# Designing a minibinder against holo-[acyl-carrier-protein] synthase

This site on bacterial holo-[acyl-carrier-protein] synthase poses a problem of mixed chemistry. Arginines and acidic residues sit beside phenylalanines and tryptophans, next to a glycine-rich loop. A binder has to cover oily surface without stranding the charges around it. All structures and binding changes here are computed, and none has been checked by measurement.

The target sequence: MVGVDLVEVGRIRDVASRFGDRFLKRVFTRRELEYCTGRRDPYPHLAARWAAKEAFVKALGAGFGRGIKWKDVELLPGGDRPYLVLSGRASELLGEGRAEVSISHTDSYAVAVVVIFPR

The starting binder, 70 residues long: DREEEIEELMEKVYDEIEDEEDREEFLEAYAEAIENVRNDELPFLVIVFSDDDDDTMFDRYWKLKNIILN

Backbone model:
């Protein structure tokens, strides 16, 4: 199962600028916010995390009444590349499967691809 | 008919907003998005103005996004 999402960095910047924590703290975990705001420009990194959350939901096919929350899908920095940490309903629906992620971004766009391997 | 489905979803979000100032802000942001032909902004309004822990917010977001993008 594969999910992909492409998002404009400017869209994330606009919503964050207008609504602040009412958007940011609702979607992103504390760890995600701490990492991204530590960057010189946080918005490409926030957009990448947004894209990863959406790509995961698309890969699961679980965008319909499944009880997943935005914070259940967390994208954290790793050594060579970032990785997903799943919790709550997202973890339950994944079961014994494995989710792998890859992201890329420019100043203008972020993309995430998630591949789910059943056990 | 898509426009009617969008209006129904946004009305549900509006009806569930308890704070009067938040209701006014929602209507202003919604009207602004429609006036500027920015329907892609509407799913973010669902996120911002729904209850923080409401599982229905996530489902409404995806339903709305699917209507707008398809």

Each mutant is made from the best design so far and compared with it. Swapped residues always belong to the binder, and the partners they touch belong to the target.

## S50N/F58G/D59E

Loop residue S50 makes a backbone hydrogen bond with target R26. In the binder's fourth helix, F58 rests against V57, I68 and W70, while D59 hydrogen-bonds to the backbone of G65. With these swaps, the complex is predicted to be far less stable. No reliable pose emerges. Glycine removes a hydrophobic side chain and tends to loosen helices, but the other swaps may share the blame.

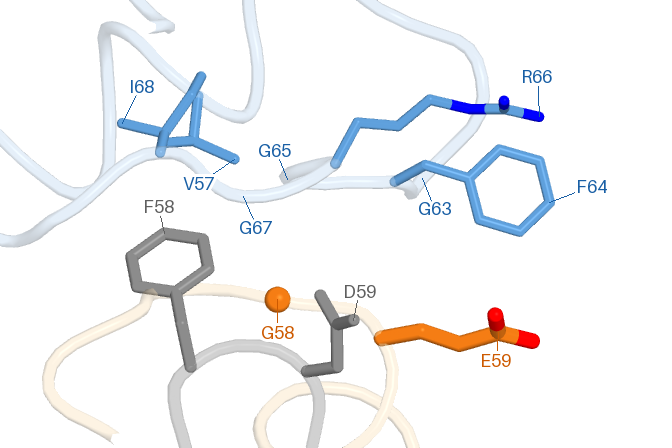
F58G and D59E near target V57 and G63 to I68, with old side chains gray, new ones orange and target residues blue. These views use one predicted model apiece and draw its polar contacts as dashes; a bond that most other predictions lack is treated as absent in the text.

## E41D

E41, in the third helix, forms a salt bridge with target R11. With E41D in place, the binder is expected to bind much worse. The shorter aspartate still pairs with R11, so the contacts do not explain the drop.

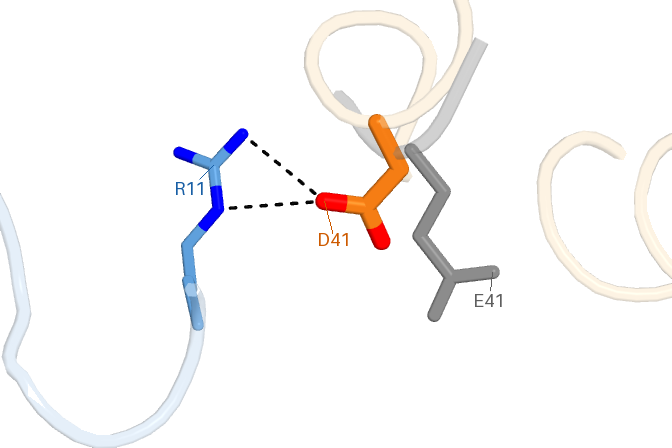
E41D beside target R11.

## E25Q/V48F

E25, in the second helix, pairs with target R22. V48, in the third, nestles among F19, R22 and F23. Carrying both swaps, the binder is greatly impaired in predicted binding. Q25 loses the salt bridge. F48 keeps the valine's neighbours, but binder F44 leaves target I12 and binder F49 leaves F19. Lost charge, crowding or both could be responsible.

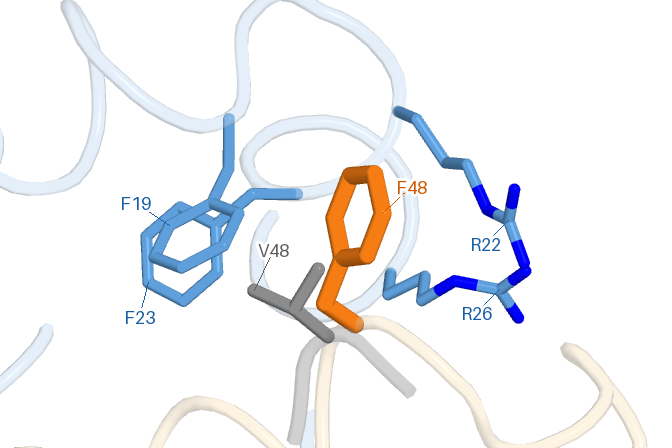
V48F among target F19, R22, F23 and R26.

## F44S

From the third helix, F44 fills a pocket lined by target R11, I12, V15, F23 and W50. The swap severely hurts modelled binding, and the binder finds no dependable placement. A small, polar serine probably leaves this largely hydrophobic pocket unfilled.

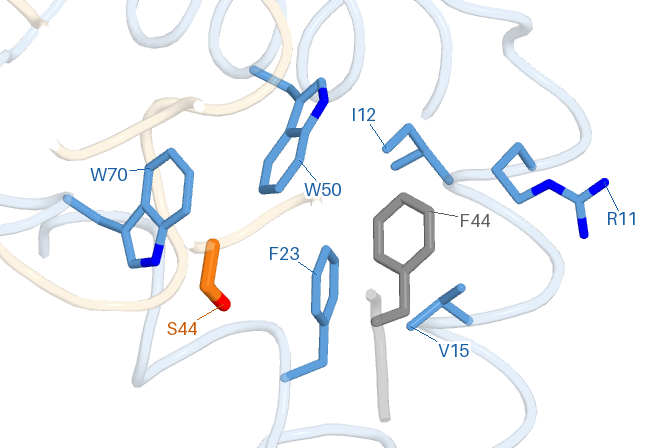
F44S laid onto the earlier design's pose, with target R11, I12, V15, F23, W50 and W70.

## F58R

F58 lies against target V57, I68 and W70. If it becomes arginine, the complex is predicted to form far less readily. R58 finds no lasting partner, and the binder shifts, giving up its salt bridges to R18 and R22 while its first helix meets target T106 and Y109. A long cation seems ill suited to this nonpolar patch.

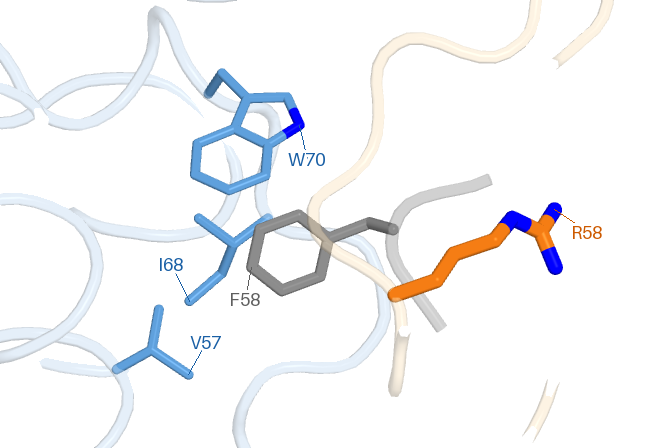
F58R with target V57, I68 and W70.

## F49Q

F49, at the end of the third helix, leans on target F19. Predicted affinity declines with the swap. Q49 only grazes R22, and the binder again slides toward T106 and Y109, losing the same salt bridges. The aromatic contact likely helps hold the binder in position.

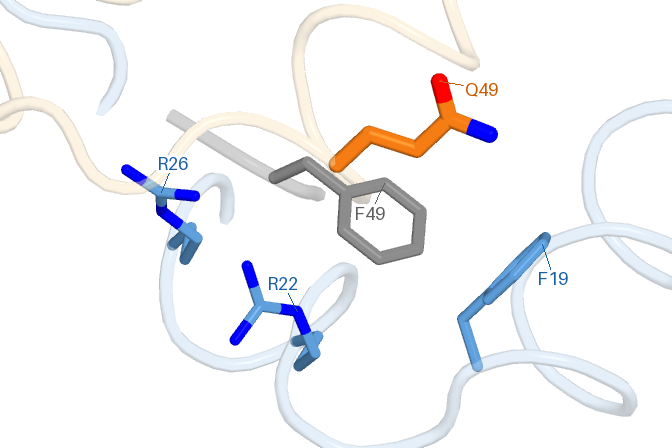
F49Q near target F19, R22 and R26.

## E41M/D59E/W62E

E41 pairs with target R11, D59 bonds to the backbone of G65, and W62, in the fourth helix, covers E54, V57 and K58. Once the binder acquires these swaps, the modelled complex is more stable, and all three are carried forward.

M41 lies against target D14 and V15, E59 stays by G65, and E62 reaches F64, despite sitting near the like-charged target E54. Binder R38 trades an awkward closeness to R11 for a salt bridge with D14. Better charge pairing and methionine's nonpolar contact may both contribute, though no swap is tested alone.

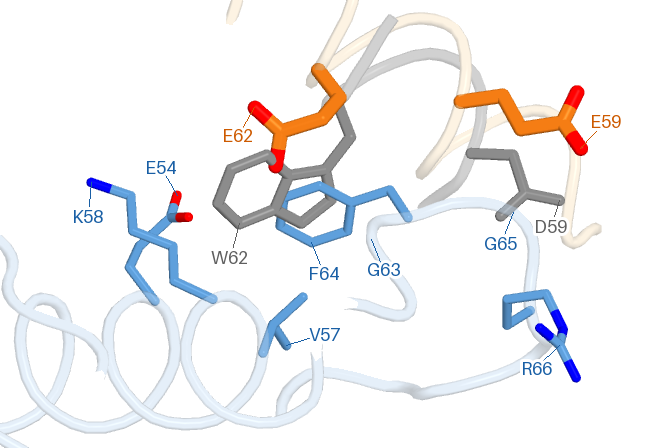
W62E and D59E near target E54, V57, K58 and G63 to R66.

## V37G/F44L

Loop residue V37 has no lasting target contact, whereas F44 occupies the pocket between R11 and W50. With these swaps, the binder is expected to bind better, and it becomes the best design so far.

G37 also stays clear of the target. L44 keeps R11, V15 and W50 but lets go of I12 and F23. Binder M41 now lies on R11, and binder D40 exchanges its salt bridge with R11 for a backbone hydrogen bond. Leucine may preserve the hydrophobic filling that serine lacks while letting the helix settle, or glycine may ease the loop.

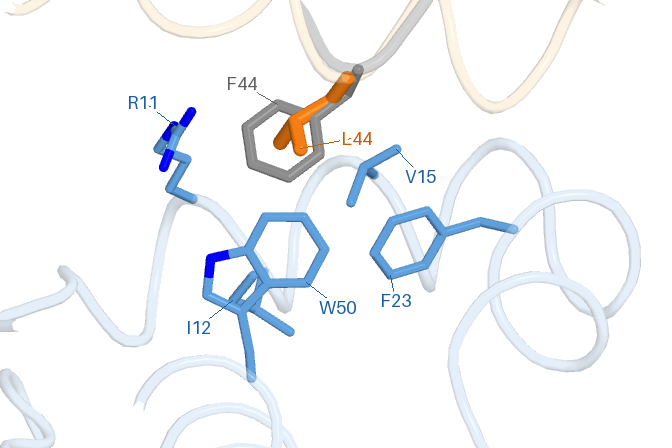
F44L with target R11, I12, V15, F23 and W50.

## L44F/S50N/E62G

L44 sits against target R11, V15 and W50, S50 bonds with R26, and E62 hydrogen-bonds to the backbone of F64. Carrying these swaps, the binder is impaired in computed binding. F44 regains I12 and F23, but N50 scarcely reaches R26 and G62 loses touch with the target. The lost hydrogen bonds may matter, so this does not establish that leucine beats phenylalanine.

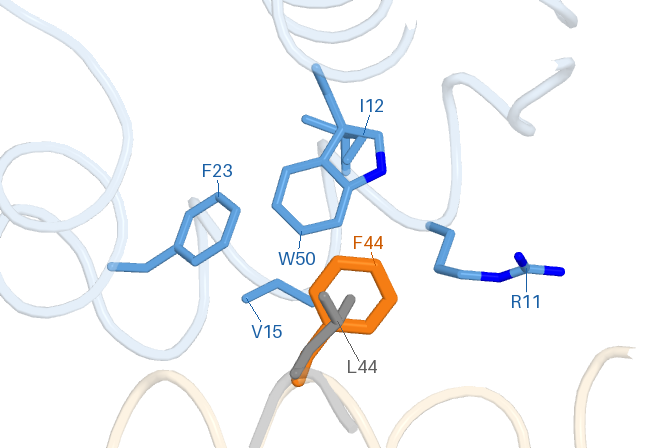
L44F with target R11, I12, V15, F23 and W50.

## F58A

In the current design, F58 touches target F64, K69 and W70. The swap is predicted to help binding and is kept. A58 still meets F64 and W70, and binder D54 gains a salt bridge with K69, perhaps because the ring is out of the way. Unlike arginine, alanine is nonpolar, and unlike glycine, it favors a helix, although those swaps were tried in the starting design.

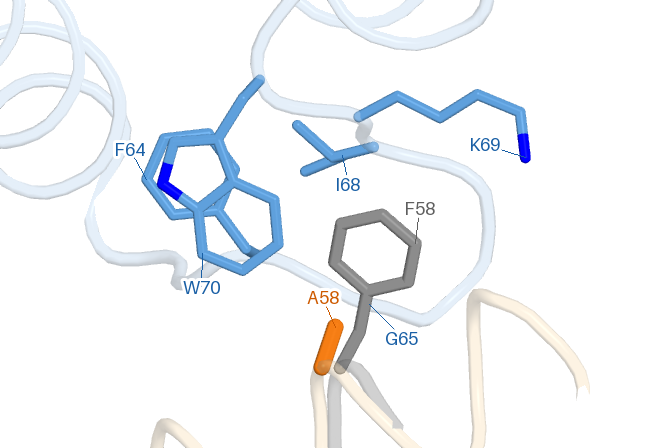
F58A near target F64, G65, I68, K69 and W70.

## D54T/D55N/Y61R

All three positions lie in the fourth helix. D54 pairs with target K69, and D55 bonds to the backbone of R66 and G67. Y61 lies against W50 and W70 and hydrogen-bonds to target E54. After these swaps, the complex is expected to form much less readily.

T54 disengages and N55 loses R66. R61 gains a salt bridge with target E54 but leaves W50. The new ion pair apparently cannot make up for the combined loss of aromatic packing and loop contacts.

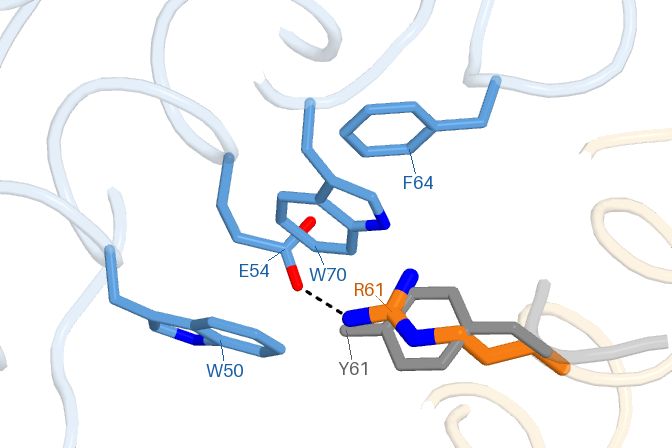
Y61R with target W50, E54, F64 and W70.

## E25S/R38T/D40N

E25 touches target F19 and pairs with R22, R38 pairs with D14, and D40 bonds with R11 close to the like-charged E8. Predicted affinity falls below that of the best design so far. N40 keeps the R11 bond without the repulsion, but S25 only brushes R18 and F19, and T38 loses contact. The lost salt bridges probably outweigh that relief.

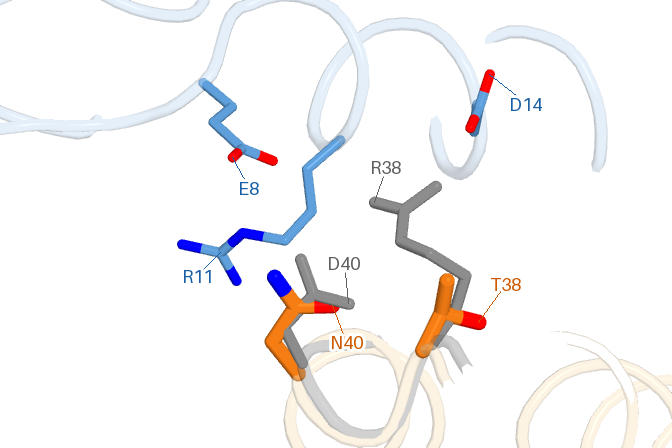
D40N and R38T near target E8, R11 and D14.

## R38L/D55E/E59Y

R38 pairs with target D14, D55 grips the backbone of R66 and G67, and E59 skims F64. With these swaps, the complex is predicted to be less stable. L38 rests on R11 instead, E55 lets go of the loop, and Y59 hardly reaches G65. Glutamate keeps the charge at 55, so its lost grip suggests that length matters there, though the missing D14 bridge could also explain the decline.

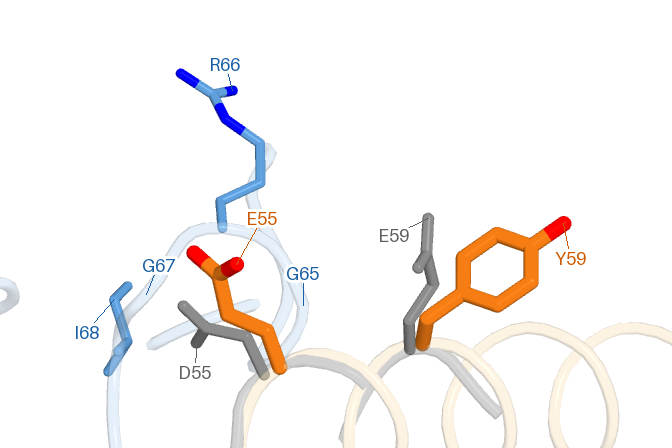
D55E and E59Y beside target G65, R66, G67 and I68.

## D54E

Binder D54 forms a salt bridge with target K69. With D54E in place, the binder is expected to bind about the same, and the swap is not kept. The glutamate lies against K69 without bridging it, which suggests that this particular ion pair is dispensable.

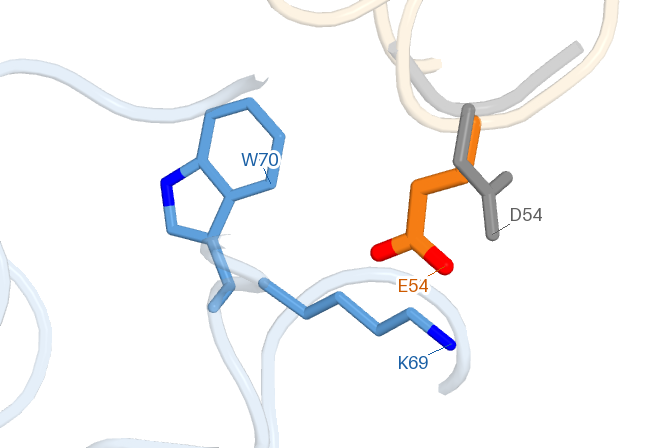
D54E near target K69 and W70.

## E25D/K65Y

E25 pairs with target R22 and touches F19, while K65, in the fourth helix, pairs with target E54. Carrying both swaps, the binder is weaker in modelled binding. D25 scarcely reaches R22, and Y65 turns to hydrogen bonds with target D5 and K58. These seem a poor exchange for the original salt bridges.

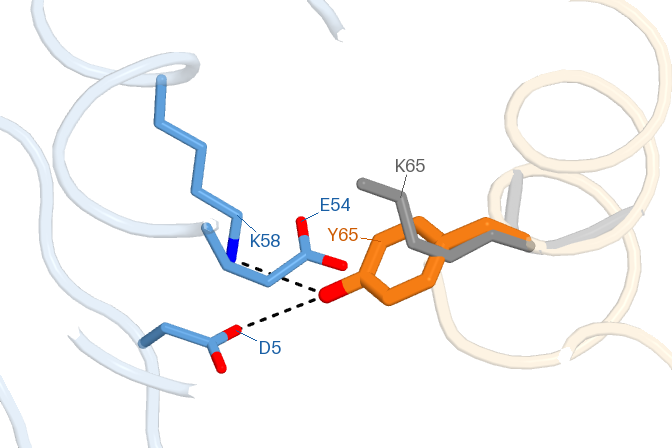
K65Y with target D5, E54 and K58.

## E25S/K65Y

Here E25, the partner of target R22, becomes serine, and K65, the partner of target E54, again becomes tyrosine. The change hurts predicted binding. S25 makes only glancing contact, Y65 again bonds to D5 and K58, and binder A58 leaves W70. Lost charge pairing is a likely cause, but the two positions cannot be separated.

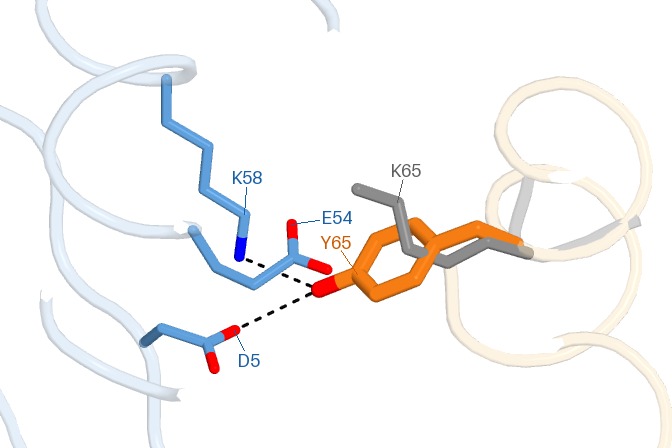
K65Y near target D5, E54 and K58.

## E32Q/D54E

E32, in the second helix, pairs with target R18, and D54 pairs with K69. With both swapped, the complex is predicted to form about as readily, so the best design so far stands. Q32 hydrogen-bonds to R18, and the new glutamate again rests on K69. A neutral polar partner appears to be enough for R18.

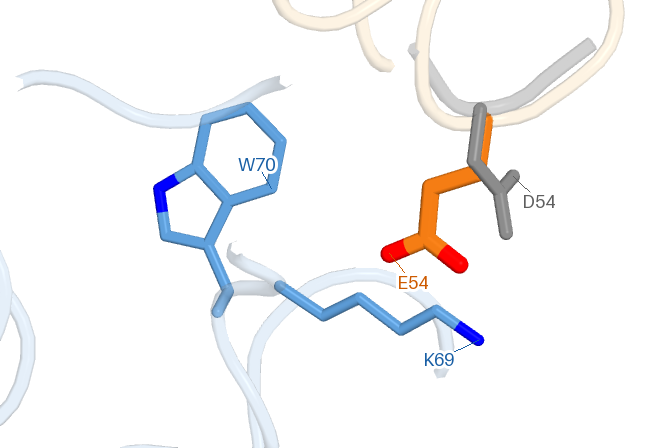
D54E beside target K69 and W70.

## V48E/E62W/K65Y

V48 sits among target F19, R22 and F23, E62 bonds to the backbone of F64, and K65 pairs with target E54. Computed affinity declines with these swaps.

E48 forms a salt bridge with R22, but binder E25 loses its own. W62 spreads over V57, K58, G63 and F64 without the backbone bond, and Y65 again replaces an ion pair with hydrogen bonds. Placing a charge between aromatic rings may be costly, although K65Y also appears in other weakened mutants.

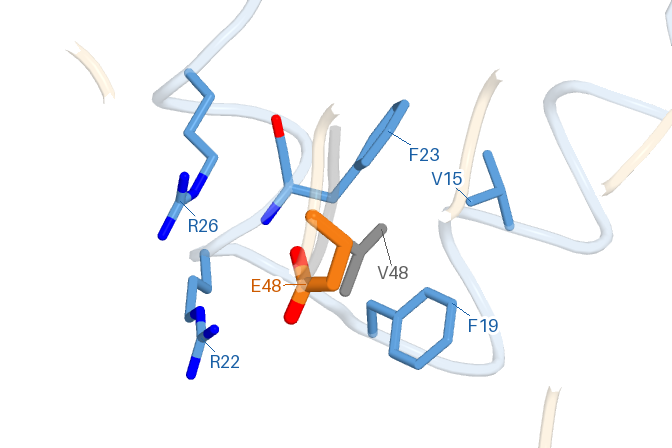
V48E among target V15, F19, R22, F23 and R26.

## The resulting design

The best design overall carries V37G/E41M/F44L/F58A/D59E/W62E. It is predicted to bind far better than the start, with a confidently modelled interface.

Its sequence: DREEEIEELMEKVYDEIEDEEDREEFLEAYAEAIENGRNDMLPLLVIVFSDDDDDTMAERYEKLKNIILN

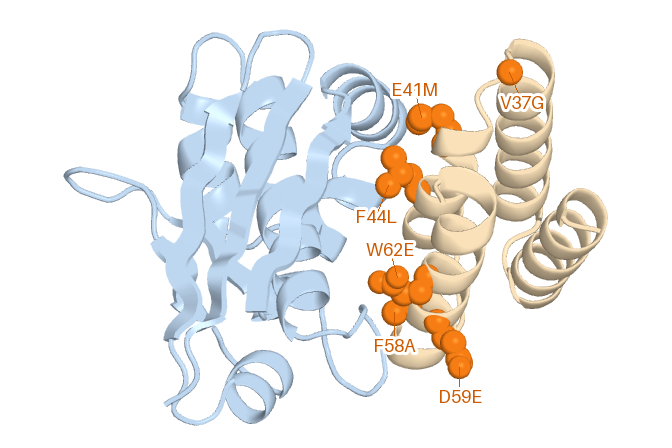
The whole final complex, with the target pale blue, the binder pale orange and side chains that differ from the start as orange spheres.

## What this target wants

The predictions favor a hydrophobic core supplied by the binder's third and fourth helices. Position 44 needs a substantial nonpolar side chain, such as leucine, against target V15 and W50, with M41 alongside. Binder L45, I47, V48 and F49 cover the surface formed by target F19, F23 and W70. Alanine suits position 58, and Y61 combines packing on the target's tryptophans with a hydrogen bond to target E54.

Around this core, the predictions favor keeping binder E25 for target R22, R38 for D14, and K65 for target E54. Binder S50 holds R26, while D55 and E62 bond to the backbone of the glycine-rich loop. This evidence comes from combined swaps, so individual contributions remain uncertain. Binder positions 32 and 54 are more forgiving, accepting glutamine and glutamate respectively.

The models argue against polar swaps at 44 and 49, arginine at 58 and aspartate at 41. They also warn against valuing a new salt bridge or a larger side chain without asking which contacts it displaces.